Editing an antibody Fv against a Chloroflexota ACT domain-containing protein

Target, an ACT domain-containing protein from unclassified Chloroflexota: MAEVDDWITVAIIPPWGPNTIQRLWSKLNDAGIESSTYLDQETGRVLLRVHASEVRRAQEIAAQVGP

Starting Fv, with VH and VL each numbered sequentially: VH: EVQLVESGGGLVQPGGSLRLSCAASGFTVSRYIIHWVRQAPGKGLEWVGLINPRRDRTIYDPKFQDRATISADNSKNTAYLQMNSLRAEDTAVYYCARQSFIGIGYWGQGTLVTVSS VL: DIQMTQSPSSLSASVGDRVTITCRASRDISYALNWYQQKPGKAPKVLIYYARYSMEGVPSRFSGSGSGTDYTLTISSLQPEDFATYYCLQSKSNPLTFGQGTKVEIK

A model of the two together, with the target as the first chain:
Amino acid sequence: MAEVDDWITVAIIPPWGPNTIQRLWSKLNDAGIESSTYLDQETGRVLLRVHASEVRRAQEIAAQVGP
Amino acid sequence: EVQLVESGGGLVQPGGSLRLSCAASGFTVSRYIIHWVRQAPGKGLEWVGLINPRRDRTIYDPKFQDRATISADNSKNTAYLQMNSLRAEDTAVYYCARQSFIGIGYWGQGTLVTVSS
Amino acid sequence: DIQMTQSPSSLSASVGDRVTITCRASRDISYALNWYQQKPGKAPKVLIYYARYSMEGVPSRFSGSGSGTDYTLTISSLQPEDFATYYCLQSKSNPLTFGQGTKVEIK
Repeated sequence: MAEVDDWITVAIIPPWGPNTIQRLWSKLNDAGIESSTYLDQETGRVLLRVHASEVRRAQEIAAQVGP
Repeated sequence: EVQLVESGGGLVQPGGSLRLSCAASGFTVSRYIIHWVRQAPGKGLEWVGLINPRRDRTIYDPKFQDRATISADNSKNTAYLQMNSLRAEDTAVYYCARQSFIGIGYWGQGTLVTVSS
Repeated sequence: DIQMTQSPSSLSASVGDRVTITCRASRDISYALNWYQQKPGKAPKVLIYYARYSMEGVPSRFSGSGSGTDYTLTISSLQPEDFATYYCLQSKSNPLTFGQGTKVEIK
């Protein structure tokens, strides 16, 4: 079983922008990959995260979109 | 291109029902959260609720919980808002909107519902 | 439910003025706040997300700030196209709630 609901970051703003992160977010949704957007208050950065089981698929999509 | 088009507005009598449609193009409705938001003439925005197809879940503002139903038909790529027991204060422009990475992002043009006594 | 109190409800300003609009949440929303602009007859459009980040294409004169329960939208030098109604939206918890809106009018 999964030990915890592990969220793994696949994109960070910056260097991603709102348009490129929006495209990535949409492509993840189209692929059926659940994602979570999170504000890291310590760094002030916006993180786009997926479950650990989806990281490989999400990283492939992220590479195609690019920041 | 992401587009949402609301329809089904018009004149309804108090106590009646409405069923609004949100026809989506440029994305698959079964993959995205769809929100419904309304705005009475000259008034502010009011969140009605959402459908989350990944979780097979709907969430409503409690003030609509007993009389609103949000649903989707994947074969028509369309989301719906059903409201019953309509009153004059339900007169509003009703928007559907798709979730984006930041929340409510892509909006339709709205459809006007008038509830007249 | 989280109540959002937006102020002022309306204001009159001249082109070039600095304009500030505030939203106060009834409890901490941890930056989960967006600012929307709405022009008459149009759907709202997102300007600022997570309290402080601009959407692409939003002029740099728009900025957001705040934390906890108190958040501010600032227009540093008002332009003719900025006359509109502005809303905040909290997305910390359901139900999602908008502020009451601020109508910015030409003086």

Every structure and effect on binding here is computed from a model's assessment of the interface, not measured.

1. What does VH R31→N / VH I34→V / VL R52→L do to the starting design? Prediction: Affinity increases, and this becomes the best design so far. VH R31 packs against target N29 and D30, with a backbone hydrogen bond to N29, whereas asparagine only grazes them. VL 52 loses faint contacts, and VH 34 has no steady contact either way. Elsewhere, VH R54 gains packing on target G32 and VH Y32 loses packing on target S26. These contacts do not readily explain the gain.

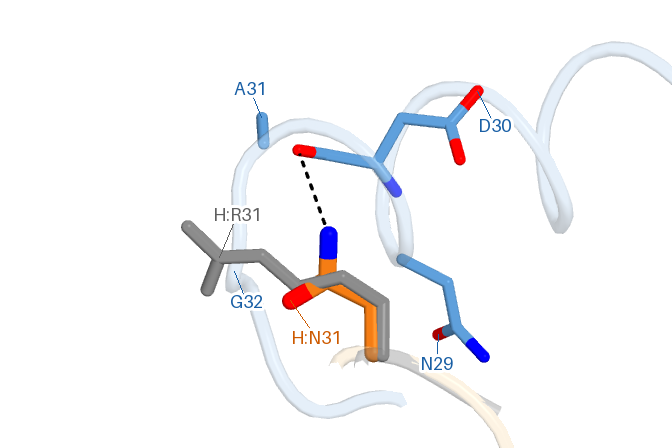
VH R31→N beside target N29 and D30, with the old side chain gray, the new one orange and the target blue. Here and below, any dashes link polar atoms that lie close in one sampled model; the discussion ignores those that don't recur across predictions.

2. How does VH Y32→E / VH F101→Y compare with the best design so far? Prediction: Binding is much weaker, with no reliable pose. VH Y32 packs on target W25, N29 and D30 and hydrogen-bonds to D30, which could repel glutamate. VH F101 nestles among target P18, I21, Q22 and W25, a largely nonpolar patch that may not accommodate an added hydroxyl.

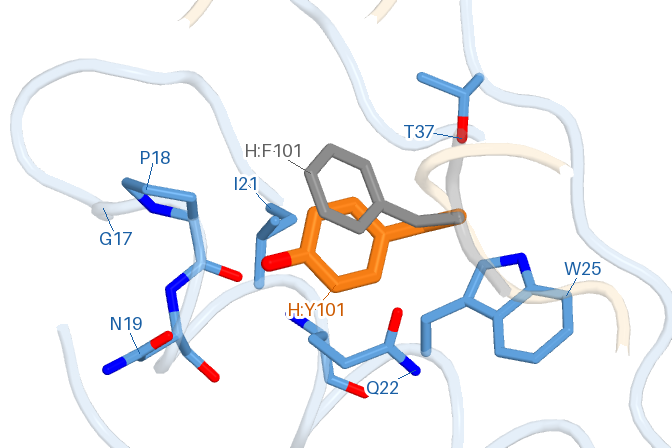
VH F101→Y, overlaid on the earlier pose, near target P18, I21 and W25.

3. What follows from VH N31→A / VH Q99→L / VL S30→D? Prediction: The effect is strongly negative, and the Fv cannot be placed confidently. Beforehand, VH Q99 rests on target W25, while VH N31 and VL S30 only brush the target. Leucine might disturb the fit around that tryptophan, but these contacts leave the cause unclear.

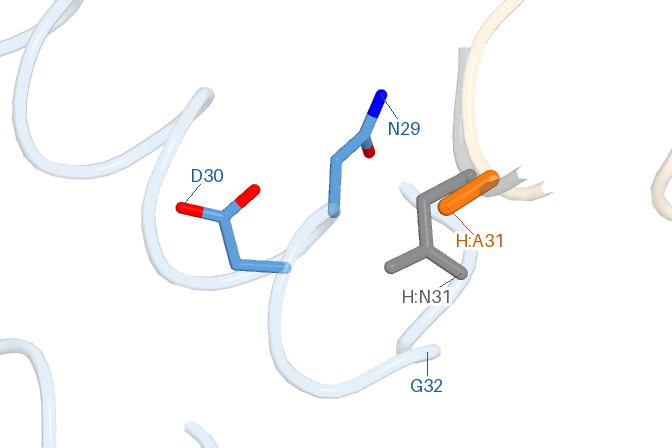
VH N31→A, overlaid on the earlier pose, near target N29 and D30.

4. What happens with VH R54→T / VL Y53→K / VL S54→P? Prediction: Affinity decreases sharply, leaving the pose uncertain. The edits remove side chains that hydrogen-bond to the target backbone at G32 and G44. Lysine also brings charge toward nonpolar target V46, and proline may distort CDR-L2.

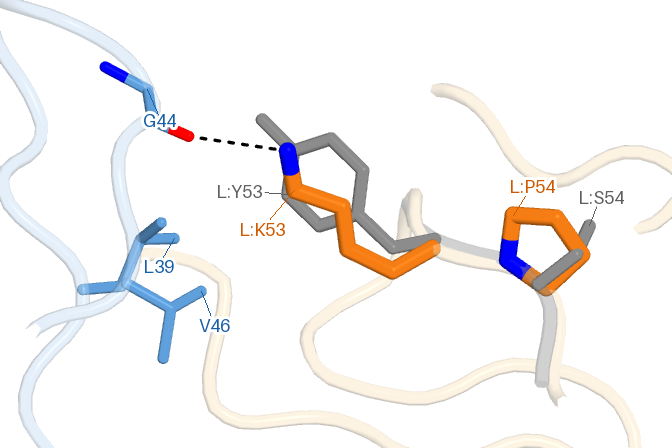
VL Y53→K / VL S54→P with target L39, G44 and V46.

5. How does VH R98→L / VH Y106→L fare? Prediction: This is expected to be a far weaker binder, with no dependable pose. VH R98 hydrogen-bonds to target S26, and VH Y106 lies against target Q22. Shorter, nonpolar leucines may suit these polar helix residues poorly.

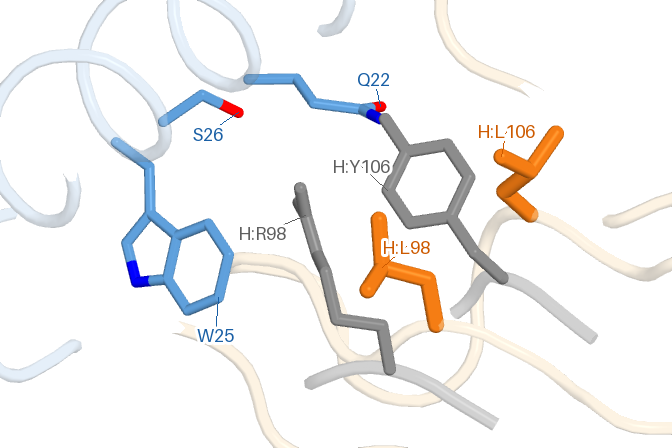
VH R98→L / VH Y106→L with target Q22, W25 and S26.

6. What is the effect of VH R55→L / VH F101→K? Prediction: The pair is highly damaging, and no trustworthy pose emerges. Leucine cannot keep the salt bridge from VH R55 to target E34. Lysine replaces the ring against target I21 and W25 with a charge that is probably costly to bury.

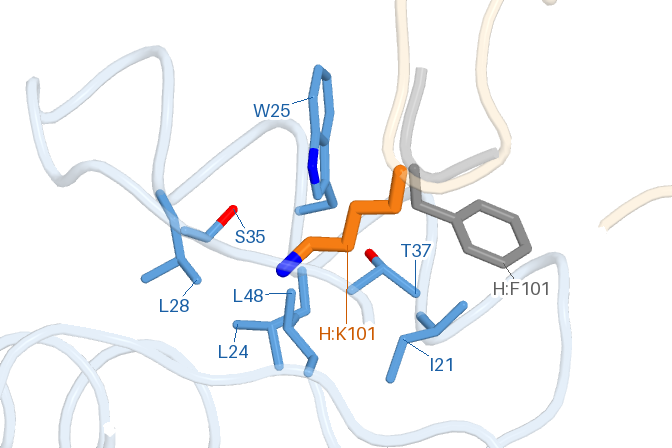
VH F101→K, overlaid on the earlier pose, near target I21, W25 and T37.

7. What about VL Y31→L / VL Y49→M / VL Y53→M? Prediction: Binding is far weaker, and the new contacts are uncertain. VL Y31 covers target L39 and Q41, framework VL Y49 meets target P18, and VL Y53 meets target V46. The replacements are hydrophobic too, so the loss may reflect the shape of one or more rings.

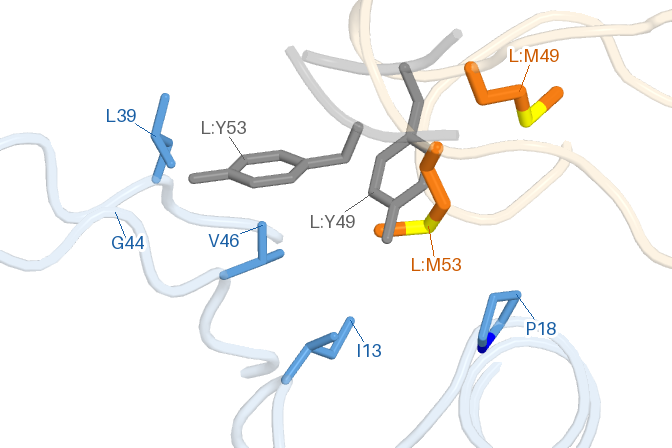
VL Y49→M / VL Y53→M with target P18, L39 and V46.

8. Does VH Y32→I / VH R55→K change binding? Prediction: Affinity decreases greatly, without a settled pose. Isoleucine cannot reproduce the tyrosine's hydrogen bonds to target D30 and the S26 backbone. Lysine retains the charge that pairs with target E34, though its shorter reach may matter.

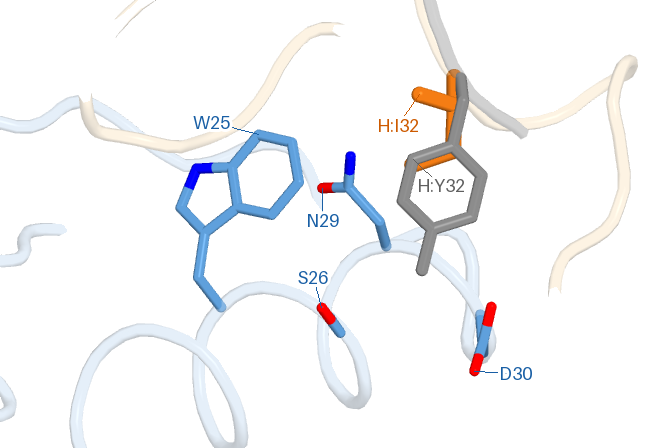
VH Y32→I, overlaid on the earlier pose, near target W25, S26 and D30.

9. Where does VH Y32→V / VH F101→L / VL Y31→H lead? Prediction: The effect is heavily negative, and the Fv's placement is unreliable. All three side chains shrink. Both VH rings that pack on target W25 disappear, and histidine may cover target L39 less well than tyrosine.

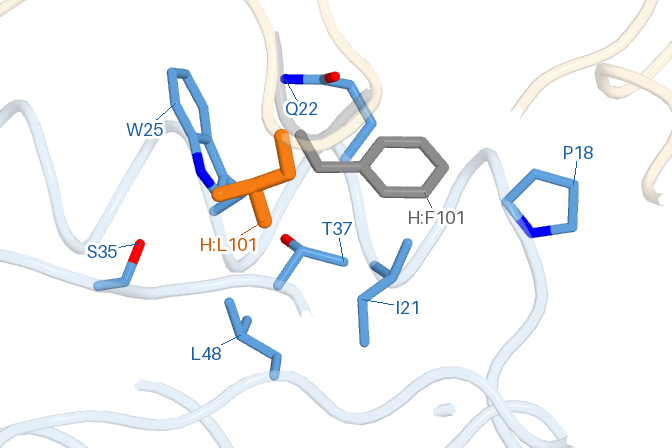
VH F101→L, overlaid on the earlier pose, near target P18, I21 and W25.

10. What comes of VH Q99→D / VL S30→D / VL S54→L? Prediction: A much weaker binder is expected, with no clear pose. Negative charges replace neutral groups beside target W25 and Q41, and leucine adds bulk where serine skims target P18. These modest contacts do not single out a cause.

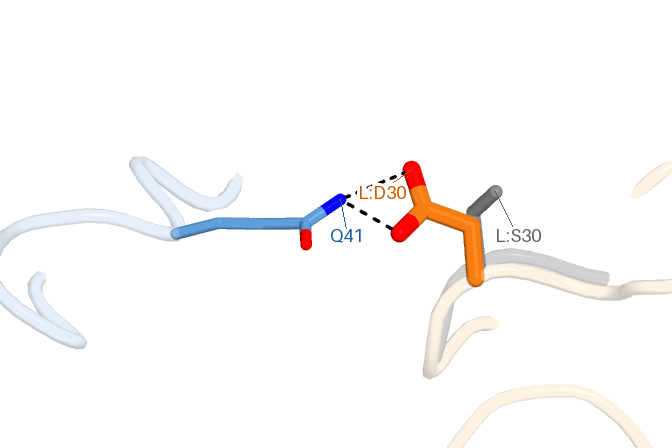
VL S30→D with target Q41.

11. How does VH R98→Y / VL Y49→M / VL S54→D perform? Prediction: The combination is severely damaging, and the pose is unresolved. It removes the arginine bonded to target S26 and changes two neighbors of target P18. Losing a ring and adding a charge may both be unfavorable beside that nonpolar proline.

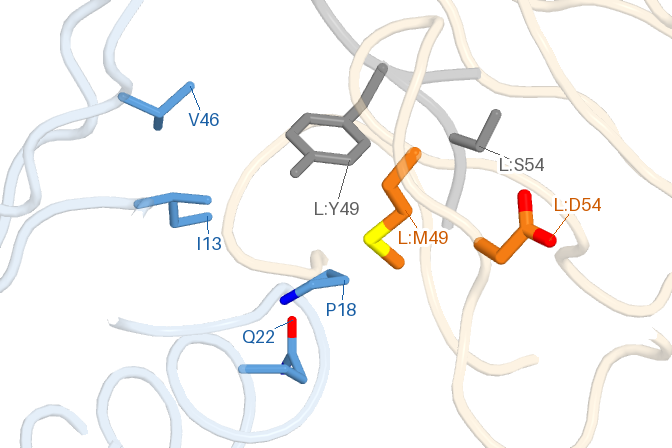
VL Y49→M / VL S54→D with target P18, Q22 and V46.

12. What does VH Y32→S / VL S30→L do? Prediction: Binding is much weaker, with no convincing placement. Serine keeps a hydroxyl but is probably too short to replace the tyrosine's packing and hydrogen bonds along the target helix. VL S30 only grazes target Q41, though its edit may contribute.

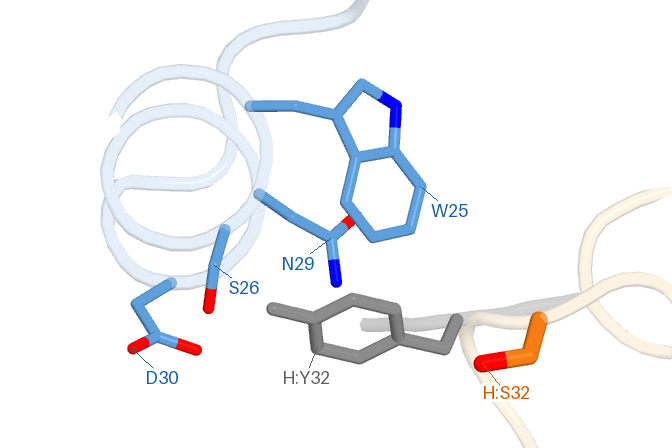
VH Y32→S with target W25, S26, N29 and D30.

13. What results from VL Y53→L / VL L96→K? Prediction: The pair is advantageous and is carried forward. Leucine keeps the packing on target V46 but gives up the hydrogen bond to the target G44 backbone, suggesting that bond is dispensable. VL 96 makes no steady target contact before or after, so the contacts leave the gain unexplained.

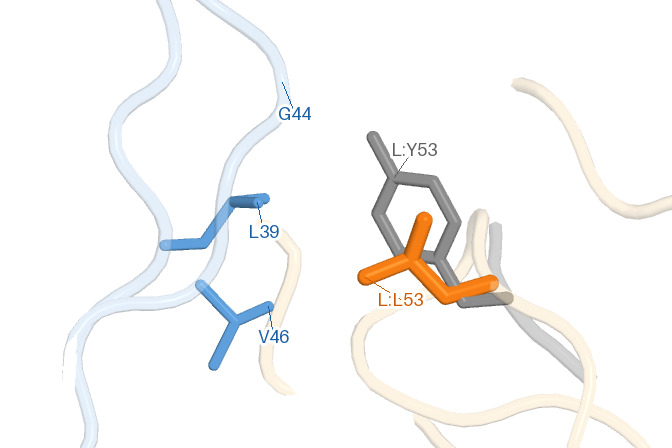
VL Y53→L with target L39, G44 and V46.

14. How does the design respond to VH F101→K / VL S30→N / VL S54→H? Prediction: Affinity decreases steeply, and the pose is doubtful. The two serines make only glancing contact with target Q41 and P18. As in round 6, lysine at the patch around target I21 and W25 is a plausible cause.

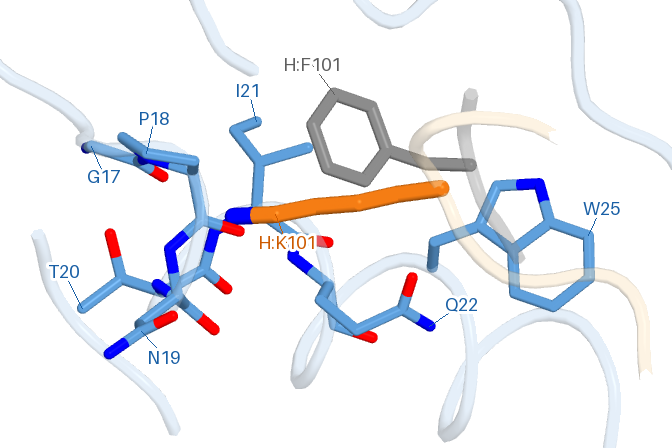
VH F101→K, overlaid on the earlier pose, near target P18, I21 and W25.

15. What happens with VH N52→D / VH Q99→D / VL L53→F? Prediction: Binding is stronger, and all three edits are kept. Phenylalanine spans target L39 as well as V46, and this broader nonpolar contact may help. VH D99 still packs on target W25, so the aspartate also seen in round 10 is acceptable in this setting. VH 52 still has no steady contact. The gain comes although VH R98 loses its bond to target S26 and VH Y32 its packing on target D30.

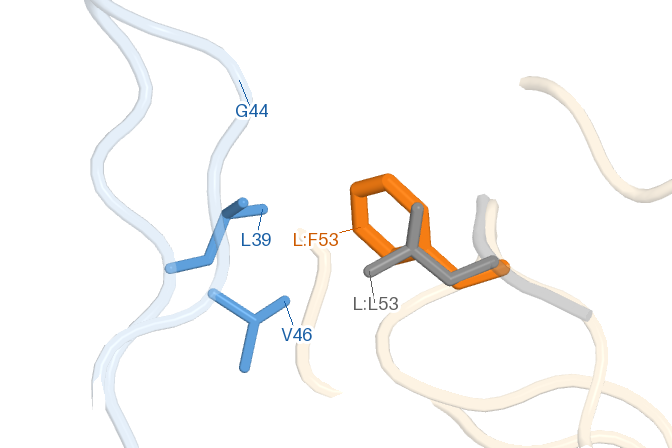
VL L53→F with target L39, G44 and V46.

16. What is the effect of VH F101→V / VL Y50→L / VL M55→I? Prediction: It is strongly negative. Valine still meets target I21, Q22, W25 and T37, but loses P18 and the backbone hydrogen bonds to Q22 and T37. VL L50 keeps only target V46, giving up L39 and both the packing and the hydrogen bond at T37. VL 55 leaves target P18, and VL E56 loses its bond to the target N19 backbone. The branched replacements seem to lack the necessary reach.

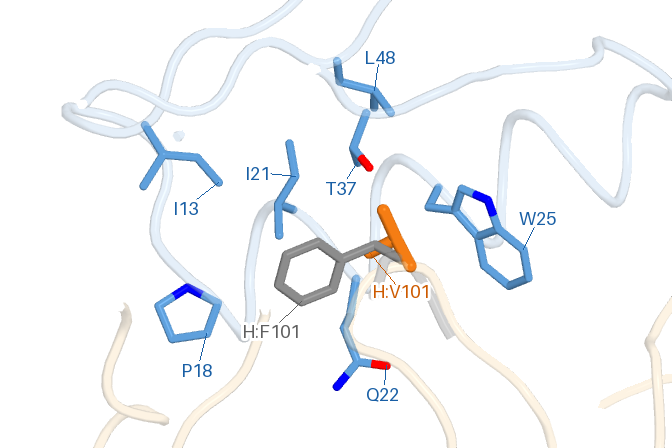
VH F101→V with target P18, I21, Q22, W25 and T37.

17. How does VL Y49→K / VL Y50→F fare? Prediction: This is expected to be a far weaker binder, with no reliable pose. Lysine puts charge where a ring packs on target P18 and V46. Phenylalanine keeps the ring at VL 50 but lacks the hydroxyl that bonds to the target T37 backbone. Either change could be responsible.

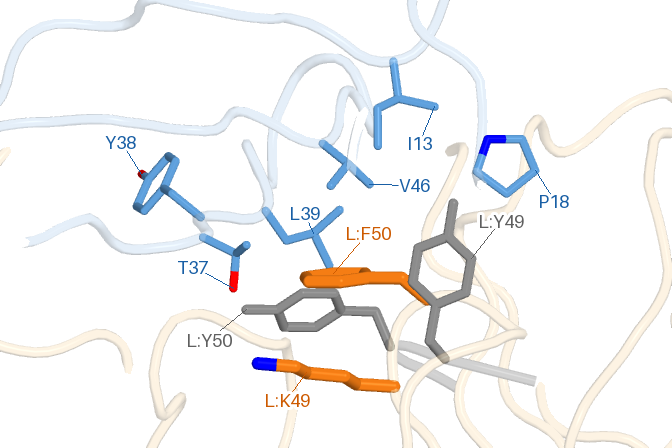
VL Y49→K / VL Y50→F with target P18, T37, L39 and V46.

The best design overall comes from round 15 and includes the edits of rounds 1 and 13. Its net changes are VH R31→N / VH I34→V / VH N52→D / VH Q99→D / VL R52→L / VL Y53→F / VL L96→K. Its predicted binding is much stronger than the starting design's, and its interface is modelled with confidence.

Final sequence: VH: EVQLVESGGGLVQPGGSLRLSCAASGFTVSNYIVHWVRQAPGKGLEWVGLIDPRRDRTIYDPKFQDRATISADNSKNTAYLQMNSLRAEDTAVYYCARDSFIGIGYWGQGTLVTVSS VL: DIQMTQSPSSLSASVGDRVTITCRASRDISYALNWYQQKPGKAPKVLIYYALFSMEGVPSRFSGSGSGTDYTLTISSLQPEDFATYYCLQSKSNPKTFGQGTKVEIK

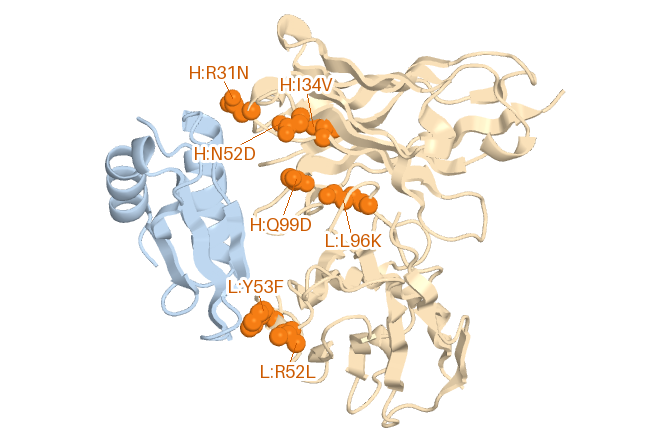
The final complex, with the target pale blue, the binder pale orange and side chains that differ from the start as orange spheres.

On the target's helical face, the predictions favor aromatic side chains: VH F101 against target P18, I21, Q22 and W25, VH Y106 against target Q22, and VH Y32 packing on target W25 while hydrogen-bonding to S26 and D30. Over the target's strands they favor tyrosines at VL 31, 49 and 50, the last bonding to the target T37 backbone. VL 53 appears to need nonpolar packing rather than a hydroxyl, with phenylalanine covering target L39 and V46. Polar pairs complete the site: VH R55 with target E34, VH R54 with target N29, and VL E56 with target N19.

The predictions disfavor combinations that shrink or charge VH 32 or VH 101, add a hydroxyl at VH 101, or put lysine beside target P18 and V46. Every round changes several residues, so these preferences for single positions remain inferences.